Mutating a minibinder against a Segatella copri BspA family leucine-rich repeat surface protein

Target sequence: MKNTLKKVSHFNTEKVESMVNMFYGCSALSSLDLSNFNTKKVRYMKSMFRACSALTTIYAGDKFVTIKVKNGSDMFSGCTNLKGFIDYMNNSDKIDHHYANYKTGYFTKLVGKNGEEMIGAA

Starting binder: MTNKELLKEFKKHRDSKDLEIIKKSMKELVDILIKKRREKQPDLSENPKDVEAYILIAKIGKNSKEIKEAFDFLLLLFETTFLS

The predicted pose of the binder on its target:
């Protein structure tokens, strides 16, 4: 059974300026729900998900932005099973913060607030 | 103490009805997370901002629900990083 992060519904990230290494090396983590994350003040996301080799899905909302990020290098390095709008398997050169979204990158937006979480999960 | 024993002890504190026990235990968990992450990733430990998120997670909760959610988040980080 793979480990799944529960939604942190009231975890407040809006004052956070750095998420460097936040999930680096969480190699047993299978999915991650960041739909409540507000990253408007985050300046650094280097290696945020590096080596999350079992991670298949990252849920994020519209408040997960990278507009102030100065260094997001290696954010997805080693996320070999990650799937979203693009899949890491076919895009392993695309590993920085520019791909931290559900419209062009590796994130997945939760659809259907009726409890659907693992859209497209194997 | 082994990582499994540490996790078991923190989970006991997570279930306390005394929020001050939970807050104290959460501070201890953050200190351990920072130490073990720096041991595992020494090249990435040079920037003091590397641990900012953990410290803020431990401080932001305003009520029992938010404090317990923050603790559960930190426990999951510990478990998925240091246990197999």
């Amino acid at each position: 059974m793979k480990n799944t992060l529960k939604k942190v519904s009231h975890f407040n990230t809006e004052k956070v300026e750095s998420m460097v290494n936040m999930f680096y090396g969480c190699s047993a983590l299978s999915s991650l729900d960041l739909s409540n994350f507000n990253t408007k003040k985050v300046r650094y996301m280097k290696s945020m998900f590096r080596a999350c080799s079992a991670l298949t899905t990252i849920y994020a909302g519209d408040k997960f932005v990278t507009i102030k990020v100065k260094n997001g290098s290696d954010m997805f390095s080693g996320c070999t099973n990650l799937k979203g709008f693009i899949d890491y398997m076919n895009n392993s050169d695309k590993i920085d913060h520019h791909y931290a979204n559900y419209k062009t990158g590796y994130f997945t937006k939760l659809v259907g607030k009726n409890g659907e979480e693992m859209i497209g999960a194997a | 103490m082994t990582n499994k024993e540490l996790l078991k002890e923190f989970k006991k504190h997570r279930d306390s009805k005394d929020l001050e026990i939970i807050k104290k235990s959460m501070k201890e968990l953050v200190d351990i997370l920072i130490k073990k992450r720096r041991e595992k990733q020494p090249d990435l430990s040079e920037n003091p901002k590397d641990v900012e998120a953990y410290i803020l997670i431990a401080k932001i909760g305003k009520n029992s629900k938010e404090i317990k959610e923050a603790f559960d988040f930190l426990l999951l980080l510990f478990e998925t990083t240091f246990l197999s």

All structures and binding effects here are predicted by computer, not measured.

The first mutant, L76M+L77R, is predicted to strongly disfavor binding compared with the starting binder, our initial incumbent. In that design, both leucines lie in helix 5, against the target's L5 and F23 respectively. The mutant finds no reliable pose. A charged arginine plausibly suits the phenyl ring's surroundings poorly, though the methionine could also contribute.

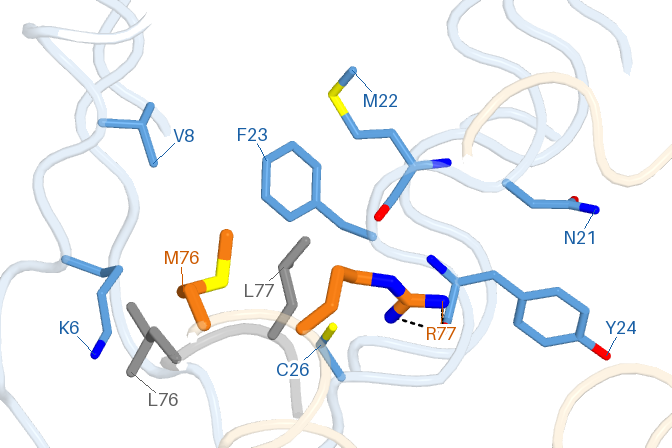
L76M+L77R near target V8, M22 and F23, with old side chains gray, new ones orange and target residues blue. The close-ups each come from a single predicted structure, whose polar contacts are dashed; the text follows the consensus of the predictions, so the two can differ.

Given Y54R+I57F+E66Q+T81Y, the binder is expected to fall far short of the incumbent. In helix 4, Y54 rests on target M22 and hydrogen-bonds to its backbone, while I57 touches target F11. In helix 5, E66 and T81 meet target H10 and G25. With all four replaced, placement becomes uncertain, and no single change can be blamed.

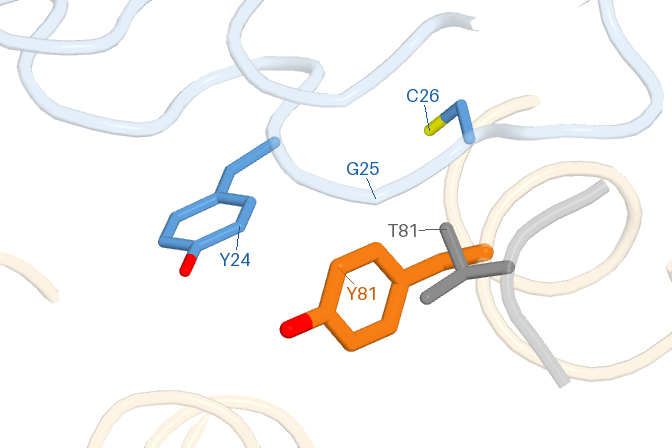
T81Y beside target Y24, G25 and C26.

Against the incumbent, K49V+K65F is predicted to lose on binding. Loop residue K49 makes a backbone hydrogen bond to target S18, which valine merely grazes. Position 65 has no steady partner either way. The binder shifts, gaining contacts with target F11 and A28 but losing others with N21 and M22. Valine may disturb the loop, although its effect is not isolated.

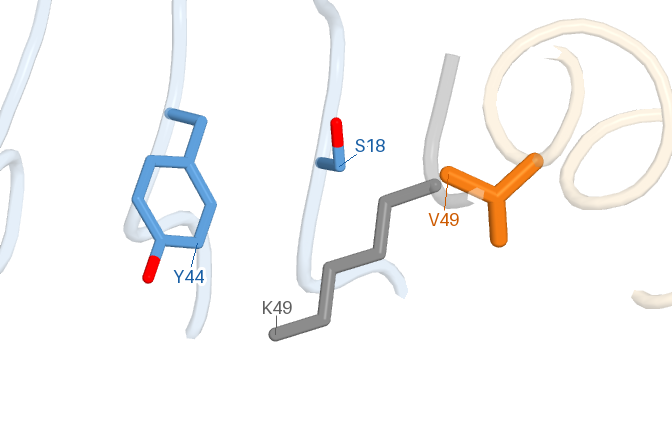
K49V with target S18 and Y44.

R37F+Q41M+I60H+E66N disfavors binding in the model, and no dependable pose emerges. R37, in helix 2, hydrogen-bonds to the backbone of target N21 and Y24, which a phenylalanine side chain cannot do. That is one possible cost, but the changes also affect Q41 on target Y24, I60 near target N12 and E66 on target H10.

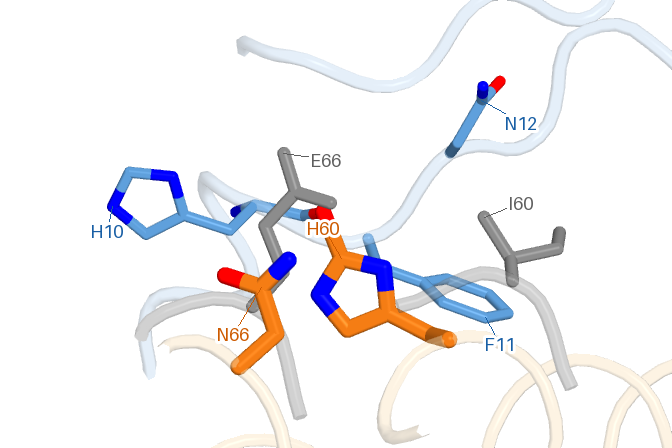
I60H+E66N near target H10, F11 and N12.

With E69M, predicted binding probably falls short of the incumbent's. This helix 5 glutamate hydrogen-bonds to target S9 and its backbone, whereas methionine leans on target H10. Elsewhere, the binder's R37 and Y54 lose their bonds to target N21 and M22. Swapping one long side chain for a greasier one may unsettle the fit.

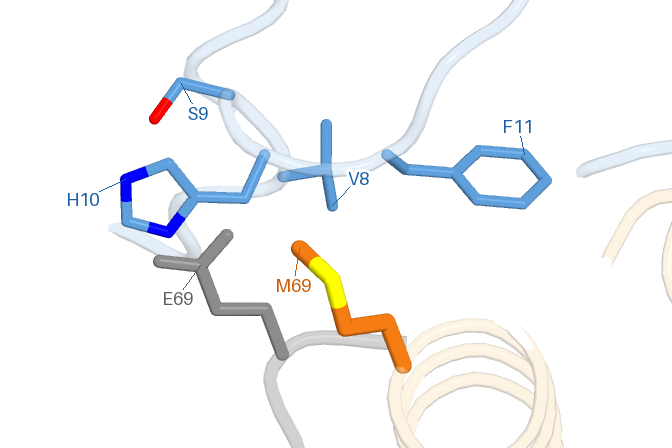
E69M beside target S9, H10 and F11.

Against the incumbent, L77I+L83A is predicted to win, and both changes carry forward. Isoleucine keeps the leucine's hydrophobic contact with target F23, and loop position 83 has no lasting contact before or after. The contacts do not explain the gain.

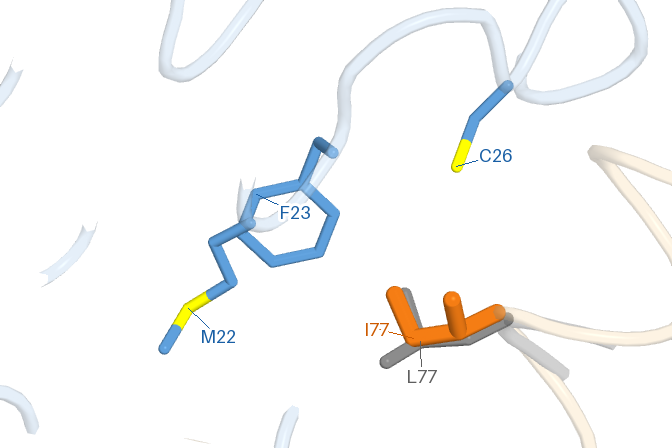
L77I with target M22, F23 and C26.

I57V+F73Y+L76R+T80Y is computed to strongly disfavor binding. The incumbent's F73 nestles among target V8, F11, M22 and F23, its L76 meets target K6 and L29, and its T80 makes backbone hydrogen bonds with target S27 and A28. The mutant, which also trims I57 at target F11, has no convincing pose. A hydroxyl in the hydrophobic cluster, arginine near a lysine and bulk at 80 are all plausible liabilities.

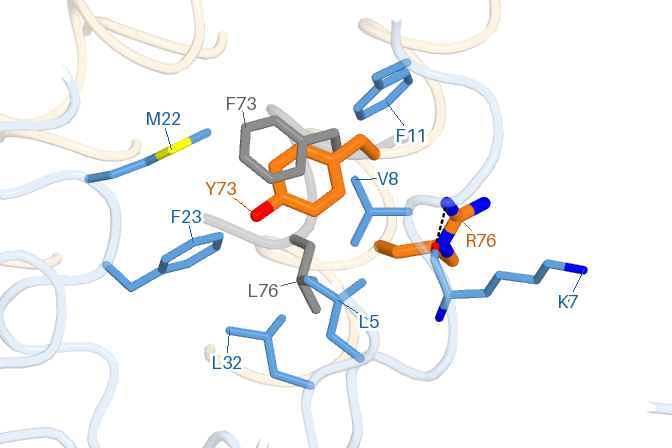
F73Y+L76R among target V8, F11, M22 and F23.

Given E52R+E69M+F73I+L76F, expected binding falls far below the incumbent's. I73 still reaches target V8 and F11 but no longer M22 and F23. F76 spreads over target N3, T4, L5 and L29, M69 lies on target H10 and F11, and R52 gives up a faint contact with target E17 and S18. The binder moves, losing the contacts of I57 with target F11 and Y54 with the M22 backbone. New packing apparently cannot replace a well-filled hydrophobic center.

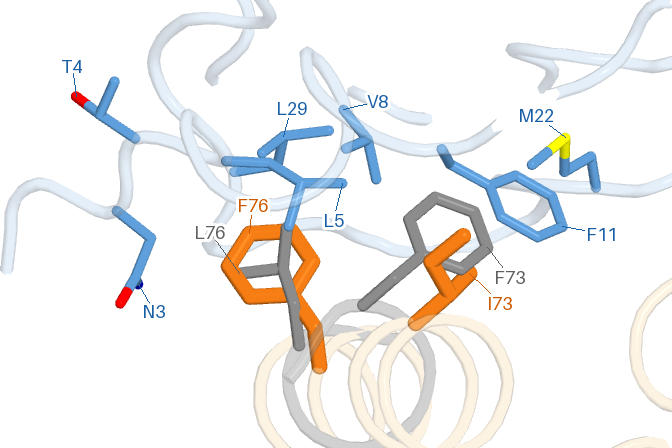
F73I+L76F with target L5, V8, F11 and L29.

Against the incumbent, L56F is a predicted tie and is not kept. The helix 4 leucine touches target V16, and the larger ring adds K15. This spot seems to accept extra bulk without rewarding it.

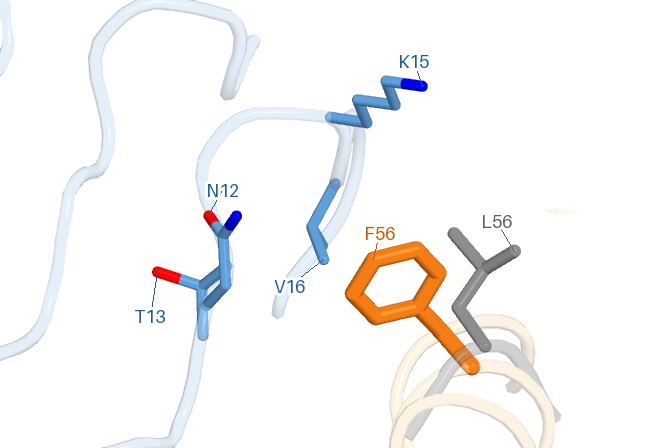
L56F beside target K15 and V16.

I57P has a roughly neutral influence on predicted binding, so the incumbent stays. Proline preserves the isoleucine's contact with target F11, while the binder's Y54 loses its hydrogen bond to target M22. Proline usually strains a helix, so the tolerance is surprising, and it suggests that this bond is not indispensable.

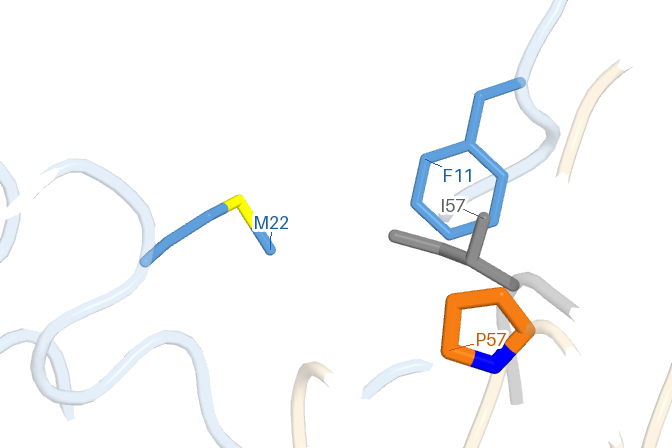
I57P with target F11 and M22.

Given D43E+A53Y+I57V+T80V, the mutant is expected to trail the incumbent. E43, in helix 3, gains a hydrogen bond to target Y24, and Y53 presses on target V16. However, V57 lets go of target F11, and V80 keeps its backbone bond to target A28 but not S27. The pose shifts, perhaps because tyrosine needs more room than the alanine it replaces.

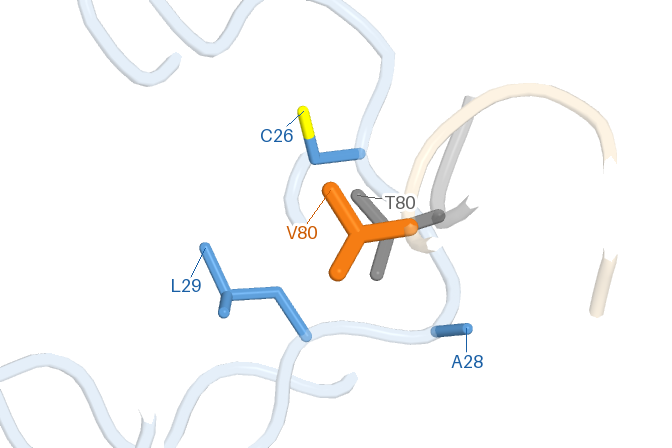
T80V beside target C26, A28 and L29.

Against the incumbent, F73N+I77N loses heavily in the prediction. Both original side chains cover target F23, and F73 also contacts target V8, F11 and M22. The mutant cannot be placed with confidence. Small polar amides presumably cover this nonpolar patch poorly and are costly to strip of water.

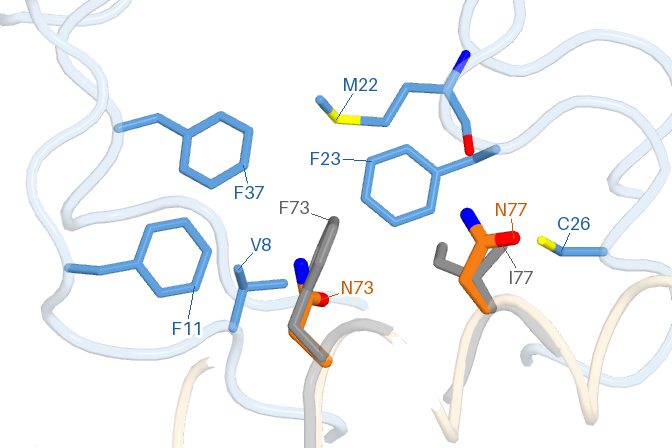
F73N+I77N laid onto the earlier design's pose, near target V8, F11, M22 and F23.

D43A+D50F+A53Y+L56I is modelled to disfavor binding. In helix 4, position 50 trades target V20 for M22, Y53 settles on target S18, and I56 loses target V16. A43 has no steady partner. Again the pose moves and Y54 loses its bond to target M22. Both mutants with Y53 shift, hinting at crowding, though neither tests it alone.

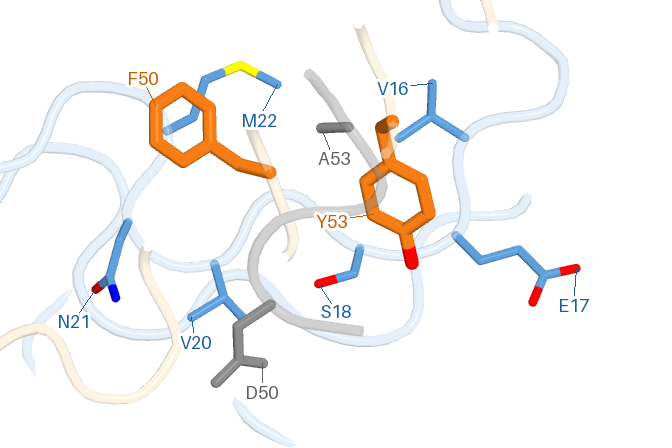
D50F+A53Y near target S18, V20 and M22.

With Q41F+L44I+N47D+T80S, the mutant is expected to surpass the incumbent, and it takes over with all four changes. Loop residue 41 gives up a hydrogen bond to target N21 but now covers G25 as well as Y24. I44 packs against target N21 and Y24, where leucine only brushed N21. S80 retains the backbone bond to target A28, and D47 makes no steady contact. Better nonpolar packing around Y24 is a reasonable explanation, but credit cannot be divided.

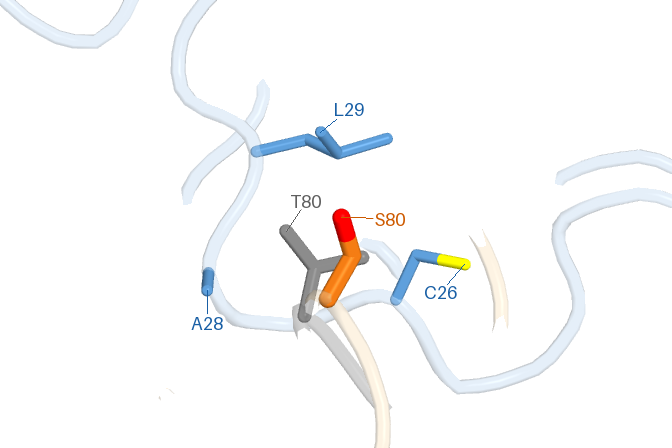
T80S with target C26, A28 and L29.

Against the incumbent, A70V+S80G is predicted to tie and is set aside. V70, in helix 5, firms up a marginal contact with target F11. G80 loses the packing on target C26 and L29 but makes backbone bonds with both S27 and A28. Unless the changes offset each other, the main chain seems to matter most at 80.

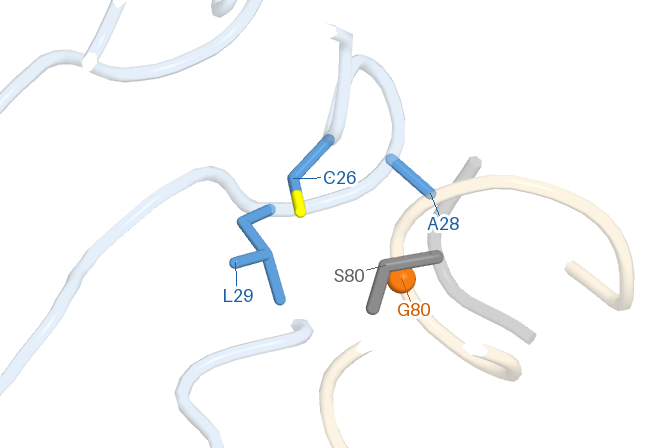
S80G beside target C26, A28 and L29.

E69G is predicted to strongly favor binding and becomes the incumbent. By now the glutamate only skims target H10 and F11, and glycine's contact with S9 to F11 is also light. The gains lie elsewhere: binder K49 reaches target V20, D50 hydrogen-bonds to target N21, and I60 meets target N12, while contacts with target Y24, M19 and C26 drop away. Since methionine also removed the charge without helping, shedding bulk may be what lets the binder settle.

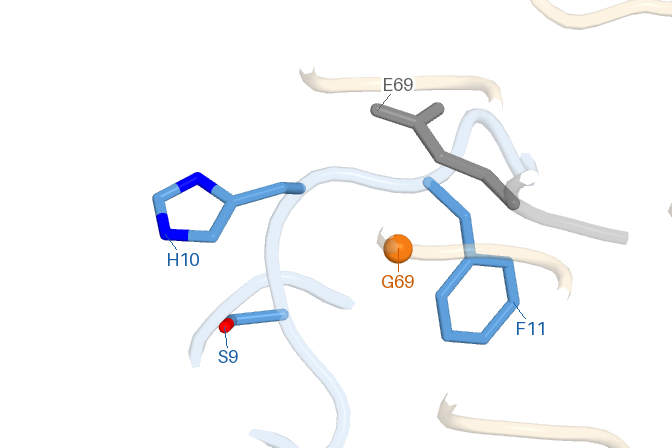
E69G next to target S9, H10 and F11.

The best design overall carries Q41F+L44I+N47D+E69G+L77I+T80S+L83A, with a confidently modelled interface and far better predicted binding than the start.

Final binder: MTNKELLKEFKKHRDSKDLEIIKKSMKELVDILIKKRREKFPDISEDPKDVEAYILIAKIGKNSKEIKGAFDFLLLIFESTFAS

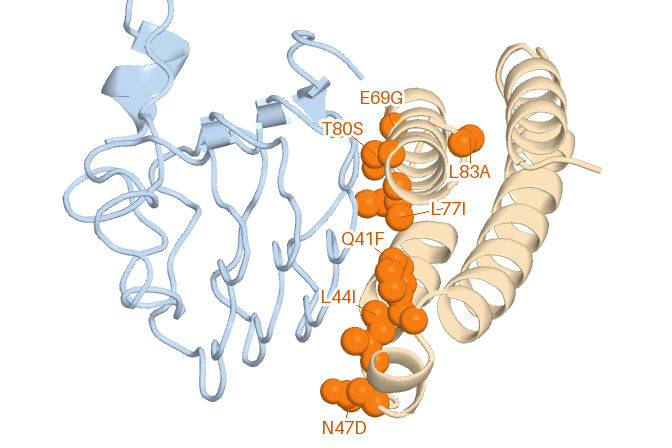
The final complex, with the target pale blue, the binder pale orange and side chains that differ from the start as orange spheres.

For this target, the predictions favor a hydrophobic center, with binder F73 on target V8, F11, M22 and F23, flanked by an aliphatic residue at 77 and nonpolar packing from 57. They favor F41 and I44 around target Y24, glycine at 69, and a small residue at 80 whose backbone pairs with target S27 and A28. Binder R37 and D50 supply hydrogen bonds to target N21, and Y54 to M22, while L56 and L76 rest on target V16 and K6.

The predictions argue against polar or charged replacements at 73 and 77 and, from combined mutants only, against shrinking 73 or placing tyrosine at 53 or 80. Added contacts alone, as at 56, need not improve predicted binding.